# Mutating a minibinder against a bacterial WD40 repeat protein

The target was a bacterial WD40 repeat domain-containing protein.

Target sequence: MKNLMPTPFSGIAGAVRWGKRIFIACGQDGLKVFELNGDKAELVAHVTNFPAFDLVLRDGHLAVAAGKHGVVLLDAQSLKPIRVLATTFPVHSIVWDSEHLTAHATSVGNNQSHKFLSP

Starting binder: MSGLRRLVREIFRSMFARVEASGHPNAREVLEDLAKLWEEAERNPDLVFSSPEFRRRKARIFRRLQ

Co-folded model of the target and the binder:
Amino acid sequence: MKNLMPTPFSGIAGAVRWGKRIFIACGQDGLKVFELNGDKAELVAHVTNFPAFDLVLRDGHLAVAAGKHGVVLLDAQSLKPIRVLATTFPVHSIVWDSEHLTAHATSVGNNQSHKFLSP
Amino acid sequence: MSGLRRLVREIFRSMFARVEASGHPNAREVLEDLAKLWEEAERNPDLVFSSPEFRRRKARIFRRLQ
Repeated sequence: MKNLMPTPFSGIAGAVRWGKRIFIACGQDGLKVFELNGDKAELVAHVTNFPAFDLVLRDGHLAVAAGKHGVVLLDAQSLKPIRVLATTFPVHSIVWDSEHLTAHATSVGNNQSHKFLSP
Repeated sequence: MSGLRRLVREIFRSMFARVEASGHPNAREVLEDLAKLWEEAERNPDLVFSSPEFRRRKARIFRRLQ
């Protein structure tokens, strides 16, 4: 199992739980998905197409702060991409409420953000 | 619960390593605050994964490195 390192930009190493499933943002190492089975947490998926700096889960959809890739929305069960929300800056954190999904760059010297209608 | 505890330990060890490697002047204070958060997470690992309040506390701690 690879080391779970936060990046300099997010330090927050996003982690969320959905039932028996745990999602962990591993920075440049991508997104890791574990399932709890008794006393064990078993790795069931490792998504490496894009980095993962932050995660927010809403209504069975997982929003991933994917750096230069913008925000990647996944179905939390199938892990299939639903949508990519492109940005002009690398995304390192996300705030998601019923009206808006807000993507933030939180690197040193970069305070850019963009607000999308909640998908 | 031992599976969740293992993940918590991996997460915090990773955060500690990154803060130590940063060389930031606030690193010592951040590590002290993270250690307190880690003690809470050892008692209740699910906070790390399911608590929005825990997520906000962690974010506030890391803001000192930005």

All structures and effects on binding here are a prediction model's presumably reasonable guesses, not measurements.

## Helix 1 near target Ile24 and Lys32

The first variant, I11V, shortened binder Ile11, which rested against target Ile24. The binder was predicted to bind far more weakly than the baseline, the best design so far and here the starting sequence. Valine still reached Ile24, but the pose shifted and binder Arg18 left target Pro8. The missing methyl group probably helped seat the helix.

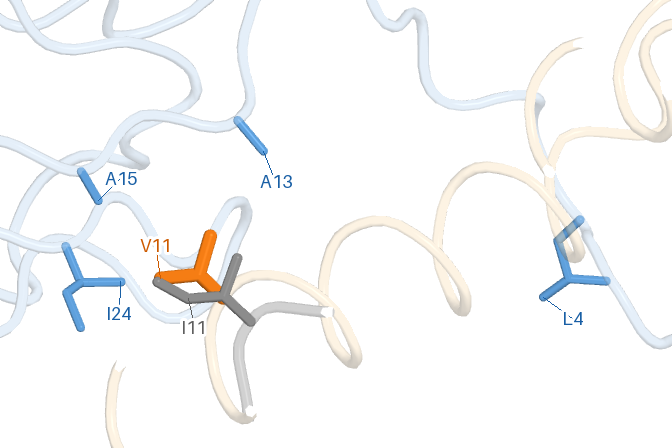
I11V with target Leu4, Ala13, Ala15 and Ile24, showing the old side chain in gray, the new one in orange and target residues in blue. In every panel, a dashed line is a polar contact in that particular model; only those that persist from model to model count as bonds in the text.

E10R reversed the charge of binder Glu10, which had no steady target partner. Modelled association was strongly disfavored relative to the baseline. The arginine lay near target Lys32 and the binder shifted, suggesting repulsion between the positive charges.

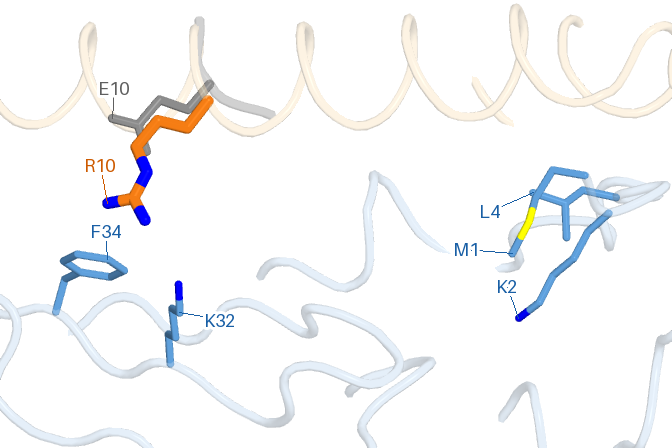
E10R with target Met1, Lys2, Leu4, Lys32 and Phe34.

## Helices 3 and 4 along target Ile12 to Arg17

F62H replaced binder Phe62, a helix 4 residue lying against target Ile12. The mutation was predicted to destabilize the complex. Histidine kept that contact, but its smaller, more polar ring was presumably a poorer match for an aliphatic side chain.

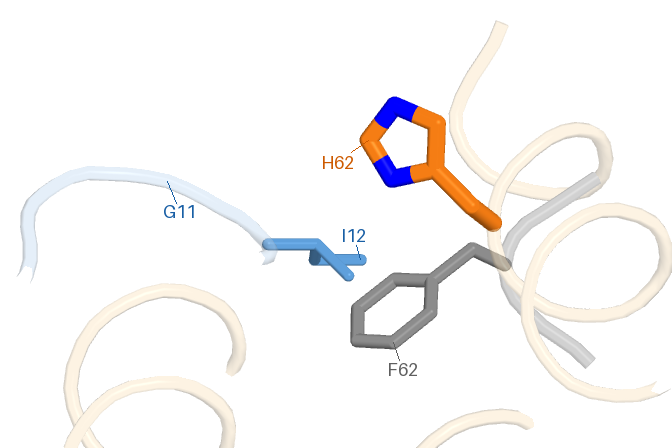
F62H beside target Gly11 and Ile12.

F49Y added a hydroxyl to binder Phe49 in helix 3, which nestled among target Ala15, Val16, Arg17 and Ile22 and shared a backbone hydrogen bond with Arg17. Predicted binding was severely impaired. Tyrosine kept all these contacts, so they do not explain the drop, although binder Arg18 lost target Pro8. Burying a hydroxyl in this largely nonpolar site may have been costly.

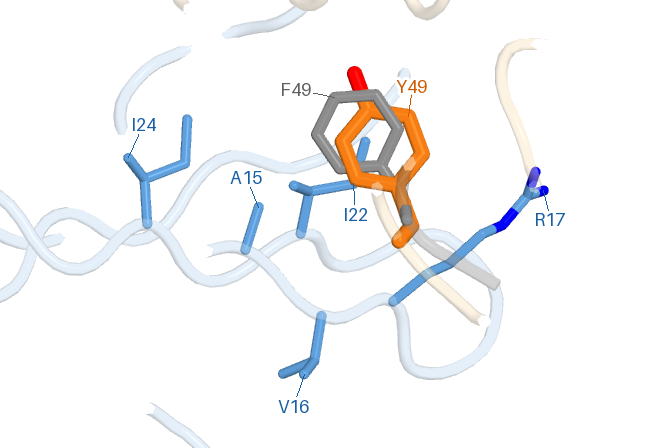
F49Y among target Ala15, Val16, Arg17, Ile22 and Ile24.

K58R changed binder Lys58 in helix 4, which lay along target Ile12 and hydrogen-bonded to the backbone of Ile12 and Ala13. Computed association was less favorable than for the baseline. Arginine retained only the Ala13 bond and the pose moved, perhaps because its broad guanidinium group could not fit as the amine had.

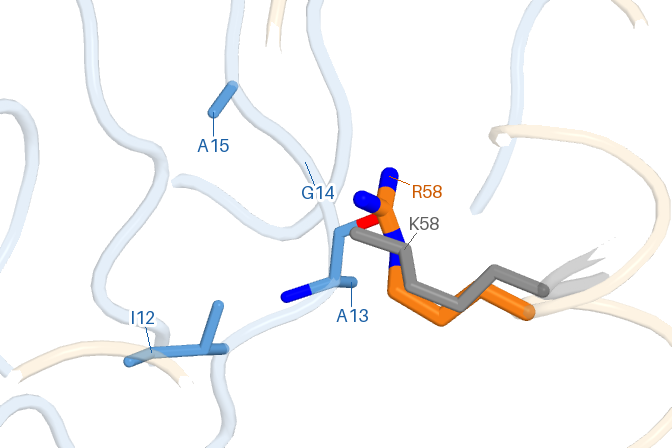
K58R with target Ile12, Ala13, Gly14 and Ala15.

D46S/F49L altered both binder Asp46, salt-bridged to target Arg17, and the nearby Phe49 ring. The pair was predicted to destabilize the complex greatly. Ser46 had no steady partner, and Leu49 met target Leu36 in a shifted pose. Binder Gly3 also lost its backbone bond to target Asp39, and binder Leu4 left target Ile22 and Leu36. Helix 3 seemed to position the whole binder, though neither mutation could be blamed alone.

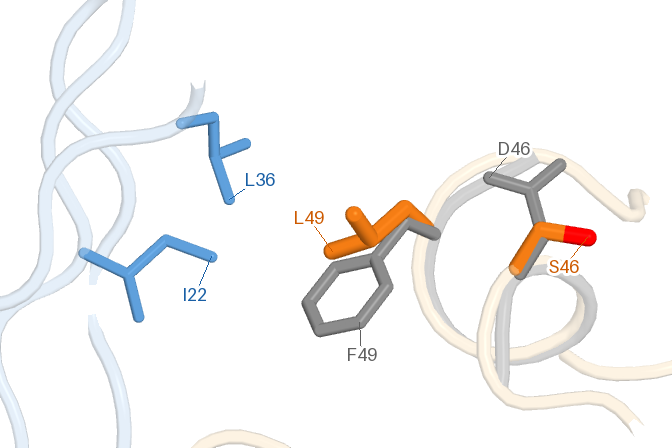
D46S/F49L with target Ile22 and Leu36, the old binder laid onto the new pose.

## Helices 3 and 4 and the surface around target Asp54

A59K lengthened binder Ala59 in helix 4, which only grazed target Ile12. Predicted binding improved, and this variant became the baseline. Lys59 lay against Ile12, formed a salt bridge with target Asp54, and hydrogen-bonded to target Ser93 and the Ile94 backbone. Binder Gln66 also gained contact with target Thr106. Lysine probably suited the site because its hydrocarbon stem covered nonpolar surface while its amine reached polar partners.

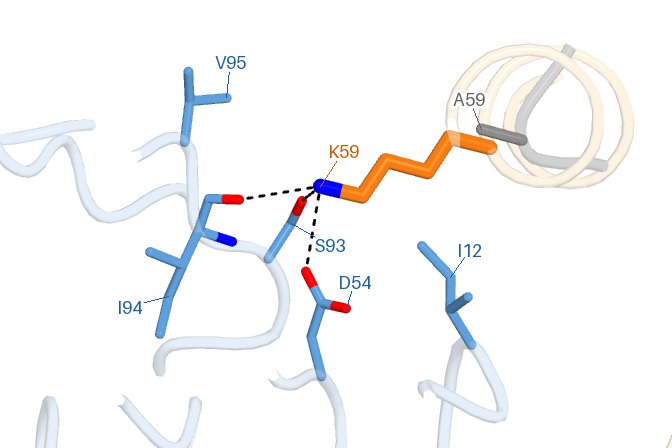
A59K with target Ile12, Asp54, Ser93, Ile94 and Val95.

K58R/R63M changed binder Lys58, now bonded only to the target Ala13 backbone, and binder Arg63, which had no lasting contact. Modelled association was on par with the baseline, and the pair was not kept. Arg58 preserved the bond, Met63 found no partner, and binder Gln66 lost its packing against target Thr106. Arginine may have cost less this time because Lys58 had already left target Ile12, though R63M complicates the comparison.

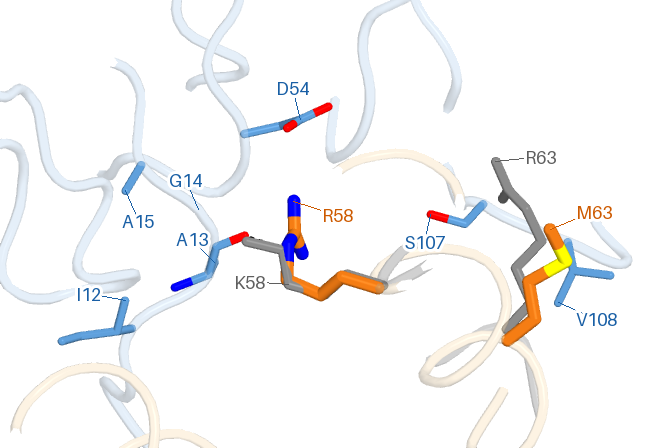
K58R/R63M with target Ile12 through Ala15, Asp54, Ser107 and Val108.

F49E put a carboxylate in place of the binder ring that sat among target Ala15, Val16, Arg17 and Ile22. The predicted outcome was a greatly destabilized complex. No reliable pose emerged, so new contacts could not be assigned. A charge was probably a poor substitute for a ring covering hydrophobic surface.

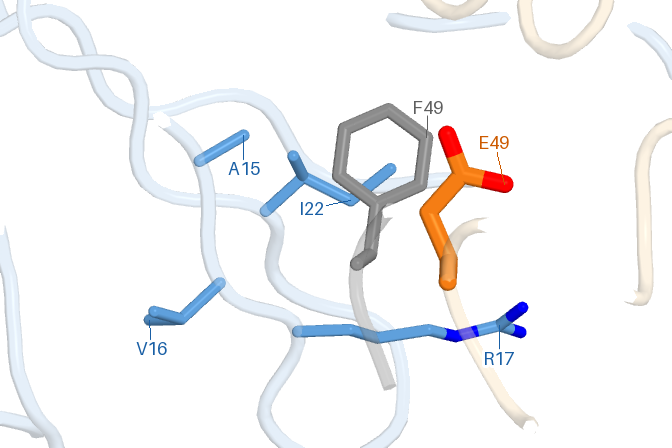
F49E with target Ala15, Val16, Arg17 and Ile22.

R63A trimmed binder Arg63, which had no consistent hold on the target. Predicted binding was essentially unchanged, so the baseline stayed. Ala63 touched target Val108 and binder Arg18 picked up target Thr7, but these contacts apparently added little overall.

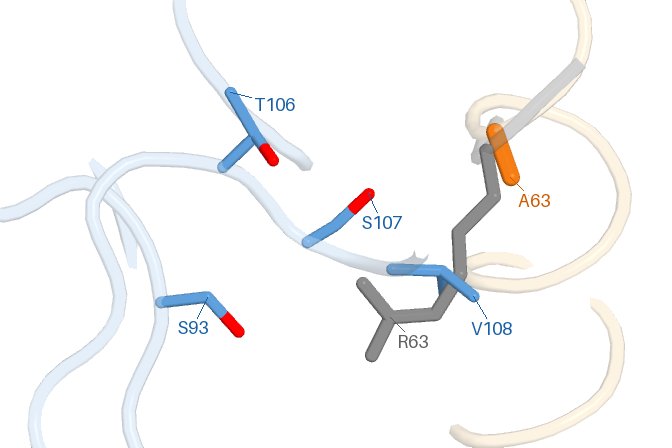
R63A near target Ser93, Thr106, Ser107 and Val108.

E10M/R55K replaced binder Glu10, now against target Met1, and binder Arg55 in helix 4, which paired with target Asp54 and hydrogen-bonded to the Ile94 backbone. Computed association roughly matched the baseline, which was retained. Met10 leaned on target Phe34, while Lys55 kept the salt bridge and bonded to the backbone of target Leu55. Preserving the charge at position 55 may have been enough, although the mutations could have offset each other.

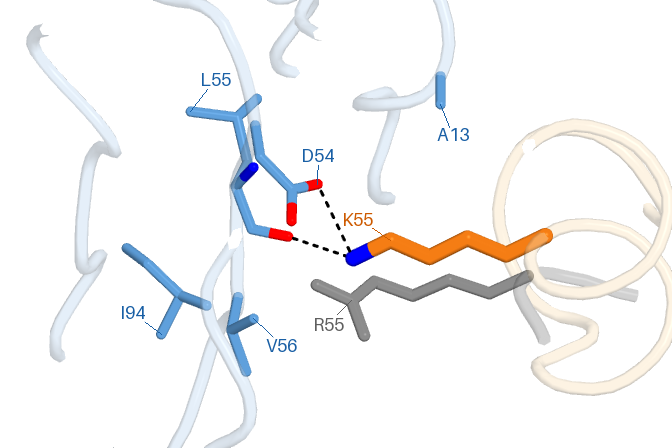
R55K with target Ala13, Asp54, Leu55, Val56 and Ile94.

V48F/Q66Y enlarged binder Val48 in helix 3, which skimmed target Ala15, and the terminal Gln66, which touched target Thr106 and Ser107 and bonded to the Thr106 backbone. The complex was predicted to be much less stable. Phe48 still hardly reached Ala15, while Tyr66 spread over target Phe9 and Thr106 through Val108 without the hydrogen bond. Binder Phe49 lost target Val16. Crowding beside Phe49 or the lost bond could have been responsible.

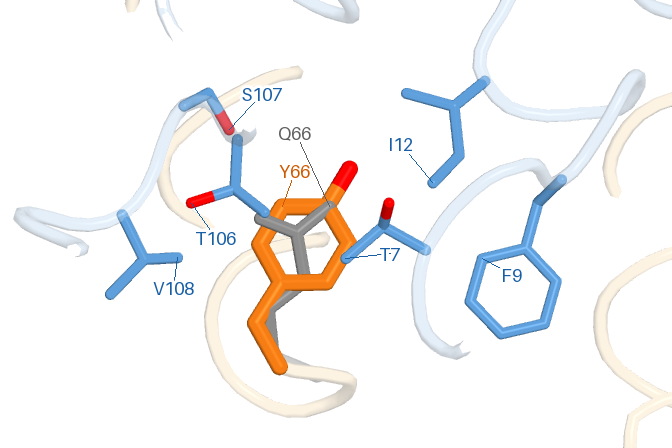
Q66Y with target Thr7, Phe9, Ile12 and Thr106 through Val108.

R55I exchanged binder Arg55, the partner of target Asp54 and the Ile94 backbone, for a branched hydrophobic residue. Predicted binding fell far below the baseline. Ile55 lost both interactions and merely brushed target Ala15, while binder Lys59 lost its bond to target Ser93. Together with the lysine variant, this suggested a need for a long, positive side chain.

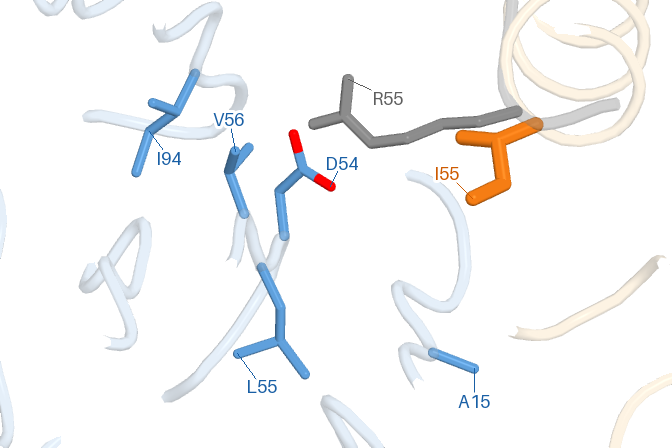
R55I with target Ala15, Asp54, Leu55, Val56 and Ile94.

## Helix 1 and the binder's N-terminus

R6M/M15Y changed two lightly engaged binder residues: Arg6, near target Met1, and Met15, near target Met5 and Ala13. Modelled association was favored over the baseline, and both mutations were carried forward. Met6 made no steady contact, whereas Tyr15 settled against target Ile12 and Ala13. Binder Ser14 and Arg18 also gained hydrogen bonds to the Ile12 backbone. The ring may have helped seat helix 1 against this loop, but the pair did not separate the contributions.

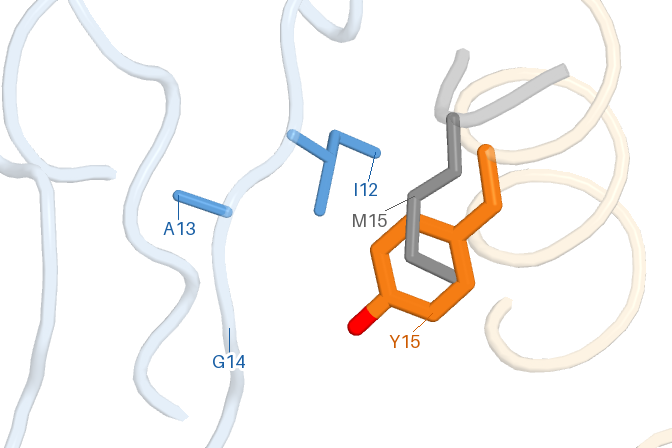
M15Y beside target Ile12, Ala13 and Gly14.

S2T/L4E altered binder Ser2, just within reach of target Asp39, and binder Leu4, which rested on target Ile22 and Leu36. The pair left predicted stability about the same and was not adopted. Thr2 stayed peripheral, while Glu4 kept Leu36 and traded Ile22 for a salt bridge with target Arg17. The new charge pair plausibly made up for the lost packing.

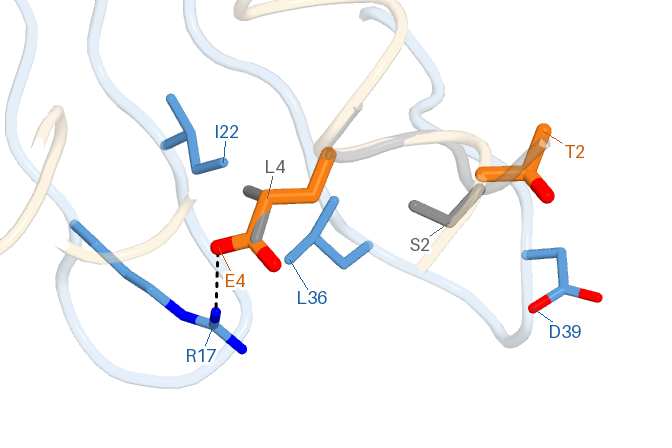
S2T/L4E with target Arg17, Ile22, Leu36 and Asp39.

Y15H put a smaller ring at binder Tyr15, which covered target Ile12 and Ala13. Predicted binding was impaired relative to the baseline. His15 scarcely reached Ala13, and binder Ile11 and Ser14 lost their hold on Ile12. New contacts from binder Leu7, Glu10 and Phe62 to target Ile24, Leu4 and Ile12, respectively, apparently did not compensate. This single change supported a role for tyrosine in organizing the neighboring contacts.

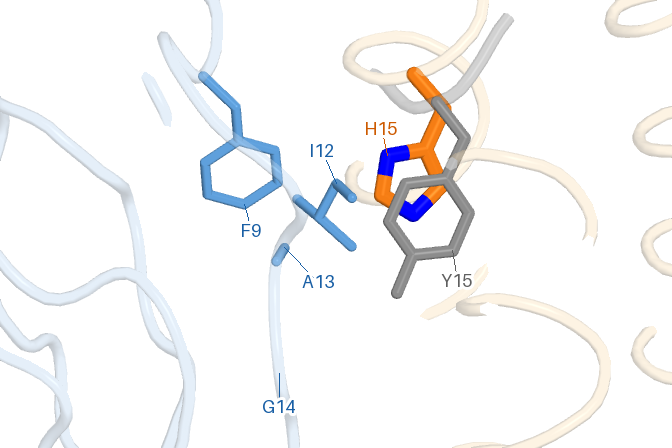
Y15H with target Phe9, Ile12, Ala13 and Gly14.

S2T alone added a methyl group to binder Ser2, in the loop at the edge of target Asp39. Computed association was level with the baseline, so serine stayed. Threonine made equally faint contact, suggesting that this side chain mattered little.

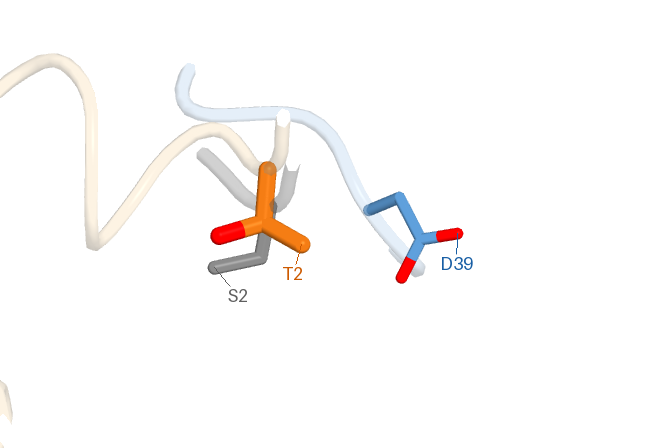
S2T beside target Asp39.

I11V shortened binder Ile11, which in this baseline touched both target Ile12 and Ile24. The mutation was predicted to destabilize the complex and was not kept. Valine held on to Ile12 but lost Ile24, probably because it was too short to span both.

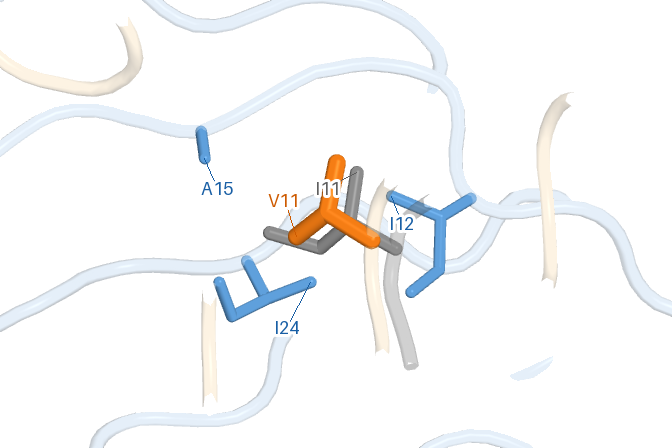
I11V with target Ile12, Ala15 and Ile24.

## The interface as a whole

The best design carried R6M/M15Y/A59K. It was predicted to bind far better than the start, with a confidently modelled interface.

Final binder: MSGLRMLVREIFRSYFARVEASGHPNAREVLEDLAKLWEEAERNPDLVFSSPEFRRRKKRIFRRLQ

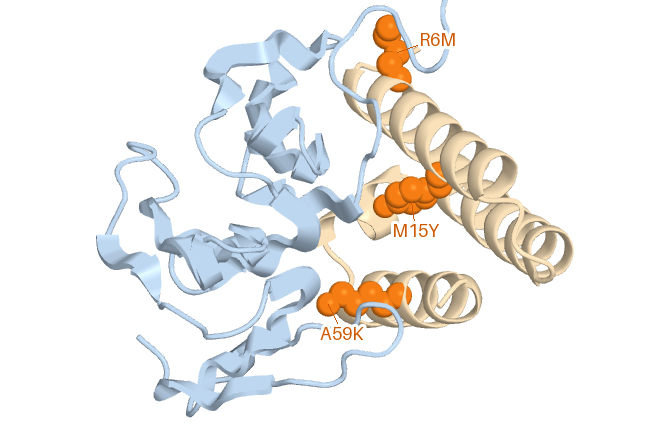
The whole final complex, with the target in pale blue, the binder in pale orange and side chains that differ from the start as orange spheres.

The predictions favored closely fitted hydrophobic side chains: phenylalanine at binder position 49 against target Ala15 to Arg17 and Ile22, isoleucine at 11 between target Ile12 and Ile24, and tyrosine at 15 over target Ile12 and Ala13. Around target Asp54, they favored long, positive side chains, with lysine at binder position 59 and arginine, or possibly lysine, at 55. The best design also retained binder Lys58, Phe62 and Asp46, although the Asp46 salt bridge to target Arg17 was never tested alone.

Binder positions 2 and 63 tolerated the changes tried, and position 4 accepted a glutamate that found a charged partner. The predictions argued against added polarity at binder positions 49 or 62, smaller side chains at 11 or 15, a hydrophobic residue at 55, arginine at 10 near target Lys32, and aromatic rings introduced together at 48 and 66.